# Designing a nanobody against UniProt P30636

The target is the protein with UniProt accession P30636. Its binding site consists of beta strands and loops that mix nonpolar and charged side chains.

Target sequence: MSKKLKPFEILEDSCASVCIWLNGEPTAISNRAENLWNKAKYRVATDGAVNEILKRKSFVEWPHIICGDFDSINKQIDTKNAKVVHLPDQDYTDLSKSVQWCLEQKTLTSWEFENIVVLGGLNGRFDHTMSTLSSLIRFVDSQTPVIVLDSRNLVLAVPTGDSNLDVNLEMTTKMCGIIPIVQKETIVSSIGLKYEMENLALEFGKLISTSNEVTTSQVFLKSSSSLIFSIELENWVYKLDSL

Starting nanobody: EVQLVESGGGLVQPGRSLTLSCAASGFTFSSYAYGWYRQAPGKQRELVAAIYEKGKLYADSVRGRFTISRDNAKNSIYLQMNSLRPEDTALYYCARYTTGSWVSSGFDYWGQGTQVTVSS

Here is the predicted structure of the unmutated complex.
Amino acid sequence: MSKKLKPFEILEDSCASVCIWLNGEPTAISNRAENLWNKAKYRVATDGAVNEILKRKSFVEWPHIICGDFDSINKQIDTKNAKVVHLPDQDYTDLSKSVQWCLEQKTLTSWEFENIVVLGGLNGRFDHTMSTLSSLIRFVDSQTPVIVLDSRNLVLAVPTGDSNLDVNLEMTTKMCGIIPIVQKETIVSSIGLKYEMENLALEFGKLISTSNEVTTSQVFLKSSSSLIFSIELENWVYKLDSL
Amino acid sequence: EVQLVESGGGLVQPGRSLTLSCAASGFTFSSYAYGWYRQAPGKQRELVAAIYEKGKLYADSVRGRFTISRDNAKNSIYLQMNSLRPEDTALYYCARYTTGSWVSSGFDYWGQGTQVTVSS
């Protein structure tokens, strides 16, 4: 029953990932995120991300896939060698449709990858950030982990039950949050945090765990519902600027 | 109206125990979460332990040595402190929460504090 979560594997050289570039604010994309994009085995851009990728064409590789619900006028945009995929379903968000499409490629086209990494979706319009968190919860039980990353944050969903979370302490400030975003009381126990929880009732609108801190490279979480776990990444450029 | 009154502090030798108490009045006691904070000279106030219903939270530095509890019938919160160390020397505060985060916000009332000094 214990699930092993290895969210920092996406930052290692040997990990095969799909990287999805959502619409995002330009300042949300870091050198780390550009490196992740360029190293990804499969690069998938939503239609709203294409302009930002064009602005960065000297630093980032072109997508393998451009997806979304394009209007017909945009067919004149030079997609170069990217495959265009239409995801017209109006019942789901761009992120949810993109993740689902990528997961389907494992069986339909024999794509092989270990993680889905999402760039963007944590900045800009706040309702889009909430939609990103909703999508993380939707895919929490996927065999393929979904991880969202921006310049300062690594964010994932933690499933109900027991989880062991591997943390690369050299890549993080260790500051973390455990957010009970599912709309019910969530009982949490933990090992490996500065503030340990013992059957503590968390609930959005009542009690949440922010400004907690990982103390070990192995964090145990037991939860009665799915959670959002966030951890702050070490930011090189920020540290150099503060000197 | 709302009052949190800490007691039980004192001077003790390392390795000994103390129990802190916090008596609450002026509100419906059972509706809230409570925490113990401490502040050593020249340092920031830090969360030590918290309790909400049956659930508990402990700072890693005190886990296994300190136990928080509550008695709804007596409108009281307790901190049992065992195996005391000199670094536990601080002014200890009881706090009441309504919402928020255990580390940052959500506190709407604090007690006056009770001093704990651990020295040989």

The site lies between target Glu185 and Thr215, while residues numbered 120 or lower here belong to the binder. Initially, binder Lys56, Tyr58 and Asp60 pair with the target backbone, and CDR3, the third binding loop, lies near target Leu207.

All structures are predictions, and each mutation's effect is inferred from them by calculation, not measured. Each round modifies the current lead, initially the starting nanobody.

## Round 1: S101V

S101V ranks worse and is dropped. Ser101 in CDR3 hydrogen-bonds to target Thr210, whereas valine can only rest against Ile208 and Thr210. Losing the hydroxyl may explain the cost, although neighboring contacts also shift.

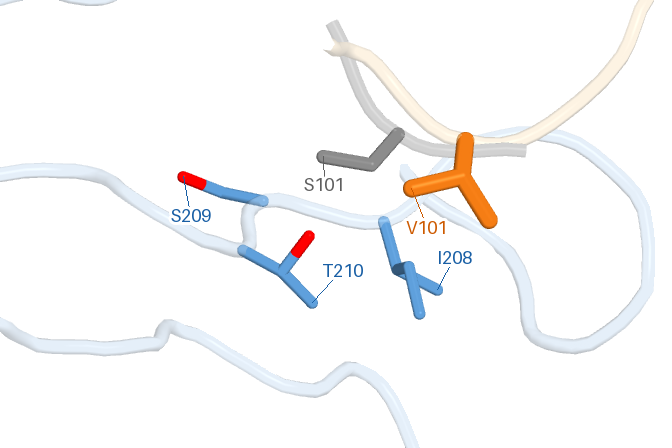
S101V beside target Ile208, Ser209 and Thr210, with the old side chain gray, the new one orange and target residues blue. Throughout, dashed lines are the polar contacts of just the one model drawn; a bond that most other predictions lack is treated as absent in the text.

## Round 2: A33Y/R63K

The calculation strongly favors A33Y/R63K, which becomes the current lead. Position 33 in CDR1 makes no stable target contact before or after. At framework position 63, lysine stays against target Glu196, loses arginine's salt bridge to Glu198 and hydrogen-bonds to the Ser190 backbone.

In CDR2, Lys54 gains a salt bridge to target Glu185, and Glu53 no longer sits near that like charge. This better charge pairing may explain the gain, but neither mutation can be credited alone.

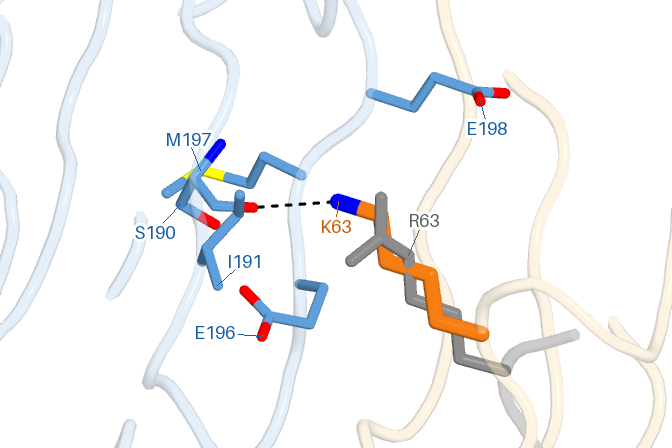
R63K with target Ser190, Ile191, Glu196, Met197 and Glu198.

## Round 3: S31D/A50V/A59V

S31D/A50V/A59V leaves the ranking about level and is not kept. Position 31 in CDR1 stays off the target. In CDR2, Val50 just reaches target Leu200, and Val59 lies against Lys194 and Tyr195, where alanine only grazed Lys194. Other contacts are both gained and lost, with no net benefit.

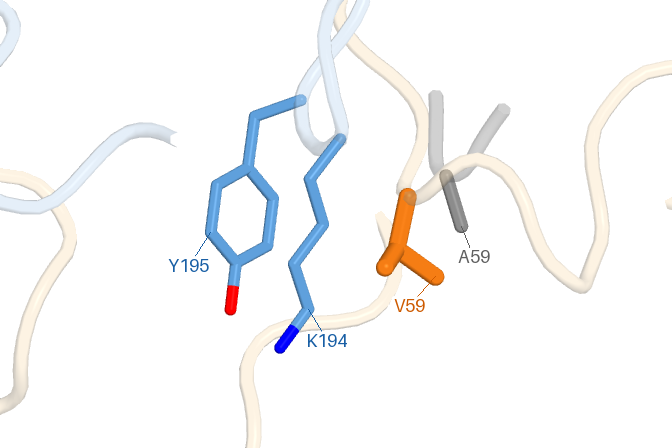
A59V with target Lys194 and Tyr195.

## Round 4: G100W/W102L

G100W/W102L ranks about the same, so the current lead stands. Gly100 only brushes target Lys206, while Trp100 covers Lys206 and Leu207 and forms a backbone hydrogen bond with Ile208. Leu102 keeps tryptophan's contacts with Leu207 and Ser209, exchanging Ile208 for Met197 and Leu200. This largely nonpolar patch seems to accept either arrangement.

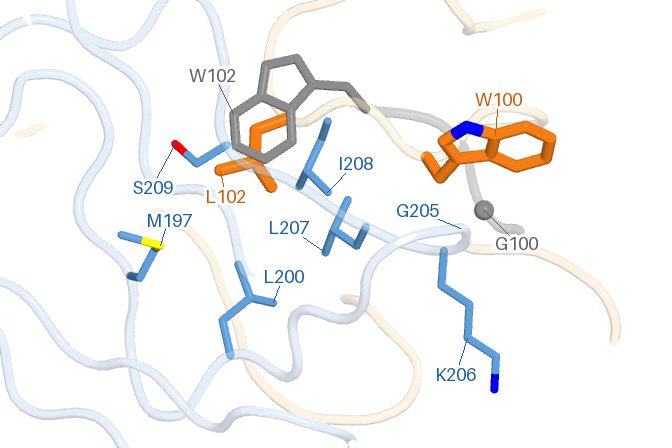
G100W/W102L with target Met197, Leu200 and Gly205 through Ser209.

## Round 5: W102M

W102M makes little difference and is set aside. Methionine reaches the same target residues as leucine: Met197, Leu200, Leu207 and Ser209. This single change suggests that a sizeable hydrophobic side chain suffices here, even without an aromatic ring.

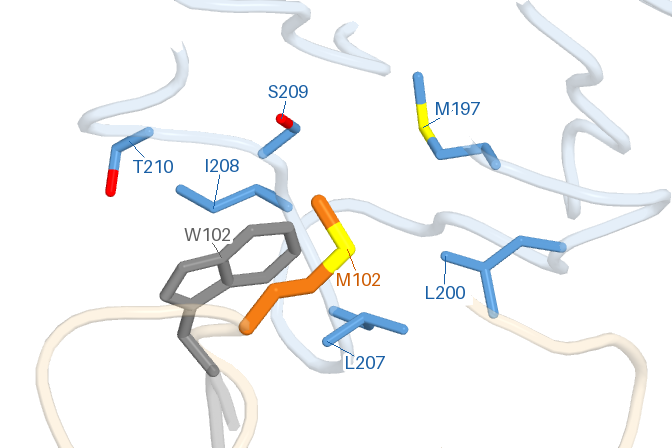
W102M with target Met197, Leu200 and Leu207 through Thr210.

## Round 6: K63R/S104D

K63R/S104D ranks slightly better and is carried forward. The restored Arg63 keeps lysine's contacts and adds a salt bridge to target Glu196. Asp104 in CDR3 skims Thr210 and Ser211, where serine had no stable contact. The salt bridge may help, though it is not isolated. Since Lys63 proves dispensable, Tyr33 looks the likelier source of the gain in round 2.

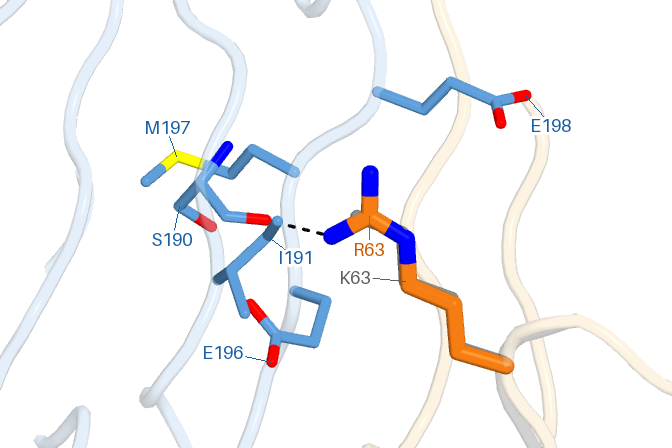
K63R with target Ser190, Ile191, Glu196, Met197 and Glu198.

## Round 7: A59V/V103T

A59V/V103T is slightly disfavored and is discarded. Val59 again settles against target Lys194 and Tyr195. In CDR3, Thr103 retains valine's contact with Tyr195, adding Ser211 and a hydrogen bond to the Thr210 backbone, while Trp102 loses its own bond to that backbone. A polar group may suit the surroundings of Tyr195 less well.

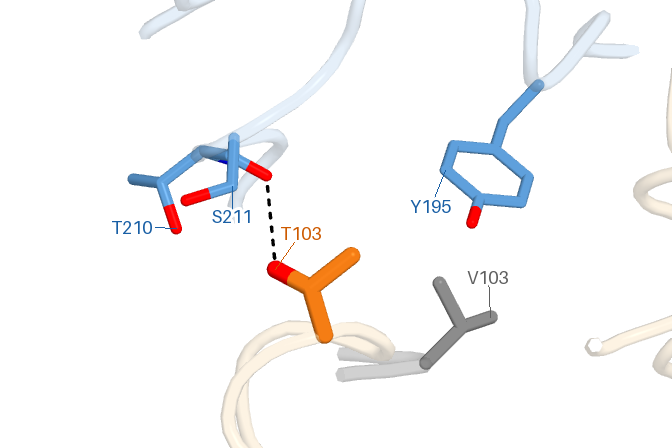
V103T with target Tyr195, Thr210 and Ser211, the old binder overlaid on the new pose.

## Round 8: T99L/D104S

The calculation is indifferent to T99L/D104S, and the current lead stays. Position 99 in CDR3 has no lasting target contact with either side chain. Serine at 104, like aspartate, only skims target Thr210 and Ser211, suggesting that this charge matters little.

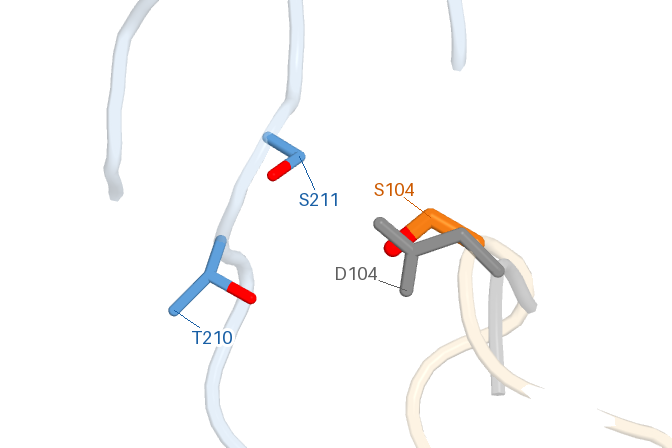
D104S with target Thr210 and Ser211.

## Round 9: A59V/S105E

A59V/S105E roughly ties with the current lead and is not adopted. Here valine, like alanine, only grazes target Lys194. Position 105 in CDR3 remains off the interface, consistent with the flat result.

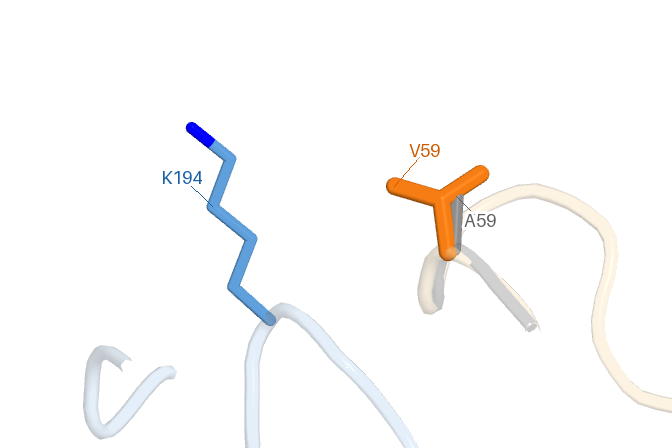
A59V with target Lys194.

## Round 10: A59V/D104S/S105D

Slightly favored by the calculation, A59V/D104S/S105D becomes the current lead. Val59 adds a faint touch of target Tyr195 to that of Lys194. Ser104 gives up aspartate's marginal contacts, and position 105 still has no steady partner. These contacts do not explain the gain.

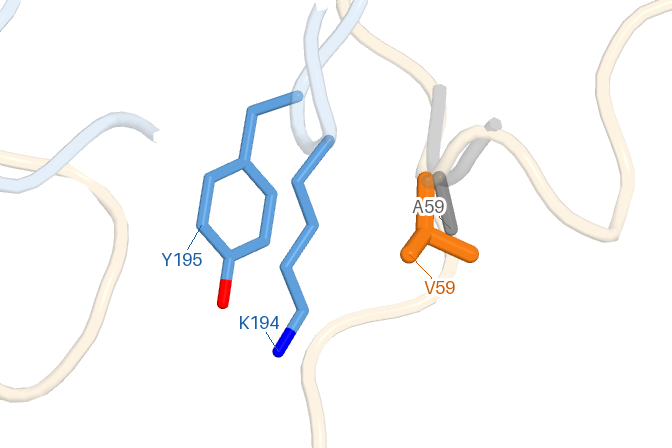
A59V with target Lys194 and Tyr195.

## Round 11: Y52W/V59A/D105S

Y52W/V59A/D105S ranks far worse and is rejected. Trp52 in CDR2 meets target Leu200 and Leu207 as tyrosine does, but binder Trp102 loses Leu207. Contacts at 59 and 105 are unchanged. Those two reversions undo part of an only slight gain, so the likelier cause, though unproven, is the larger ring crowding a shared patch.

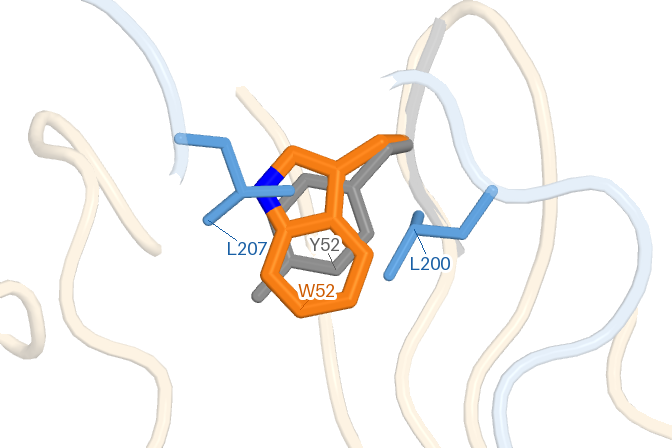
Y52W with target Leu200 and Leu207.

## Round 12: S101V/D105S

S101V/D105S brings no appreciable change and is not kept. Either side chain at 101 only brushes target Leu207, and position 105 stays out of contact. Unlike in round 1, Ser101 has no hydrogen bonds to Thr210 to lose, which may be why valine is now tolerated.

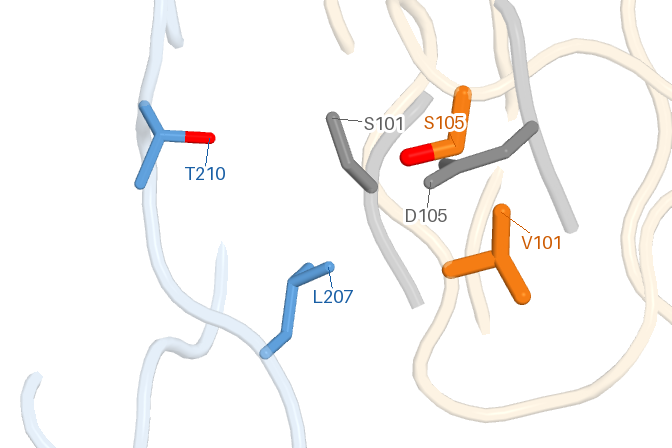
S101V/D105S with target Leu207 and Thr210.

## Round 13: K54F

The calculation strongly disfavors K54F, so lysine stays. Phenylalanine preserves the backbone hydrogen bond to target Ala201 and adds contacts with Ile187 and Asn199, but forfeits the salt bridge to Glu185. The added packing apparently cannot replace that charge pair.

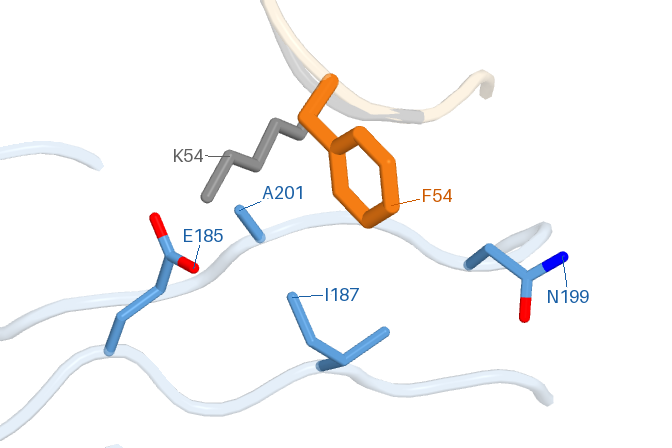
K54F with target Glu185, Ile187, Asn199 and Ala201.

## Round 14: S31D/D105E

With S31D/D105E the ranking hardly moves, and the current lead is retained. Neither position engages the target steadily, before or after, so the new acidic side chains probably have little to act on.

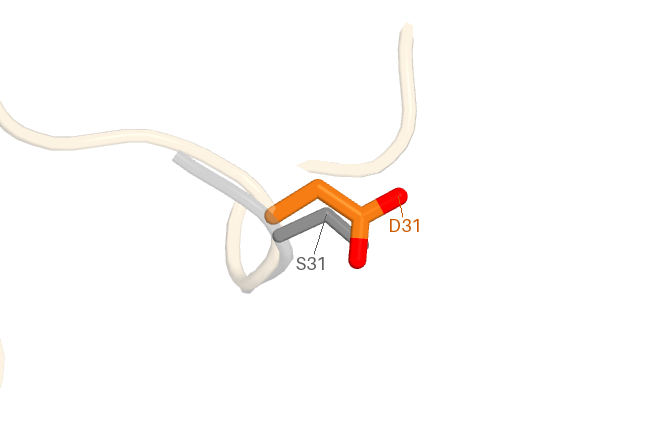
S31D, with no target residue close enough to draw.

## The final design

The best design comes from round 10. It differs from the start by A33Y/A59V/S105D, ranks far better and has a confidently predicted interface.

Final sequence: EVQLVESGGGLVQPGRSLTLSCAASGFTFSSYYYGWYRQAPGKQRELVAAIYEKGKLYVDSVRGRFTISRDNAKNSIYLQMNSLRPEDTALYYCARYTTGSWVSDGFDYWGQGTQVTVSS

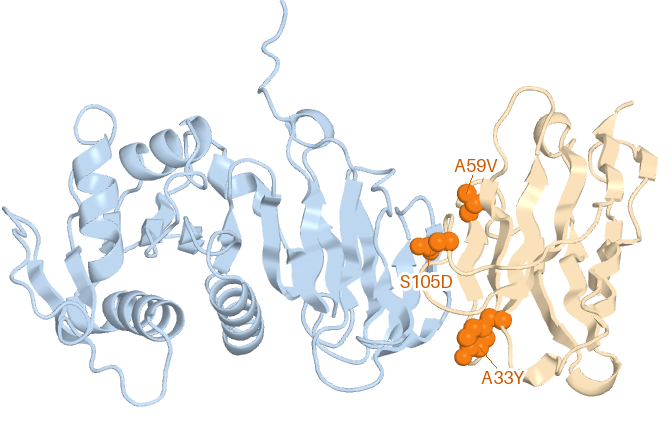
The final complex, with the target pale blue, the binder pale orange and side chains that differ from the start as orange spheres.

## What this target wants from a binder

The predictions favor a binder whose Lys56, Tyr58 and Asp60 pair backbone to backbone with target Glu198, Glu196 and Lys194. They also favor a positive side chain at 54, facing target Glu185, while Arg63 lies against Glu196. Tyr33 is worth keeping because it arrives with the largest gain, though any effect appears indirect.

Binder Leu47, Tyr52, Leu57, Trp102 and Val103 together cover target Tyr195, Leu200 and Leu207. The calculation prefers designs with tyrosine at 52 and, slightly, nonpolar valine at 103, while accepting other sizeable hydrophobic residues at 102. Positions 31, 99, 104 and 105 seem to matter little.

For predicted binding, avoid trading the charge at 54 for packing, and keep the Ser101 hydroxyl wherever it bonds to the target. A bulkier ring at 52 is probably best avoided too.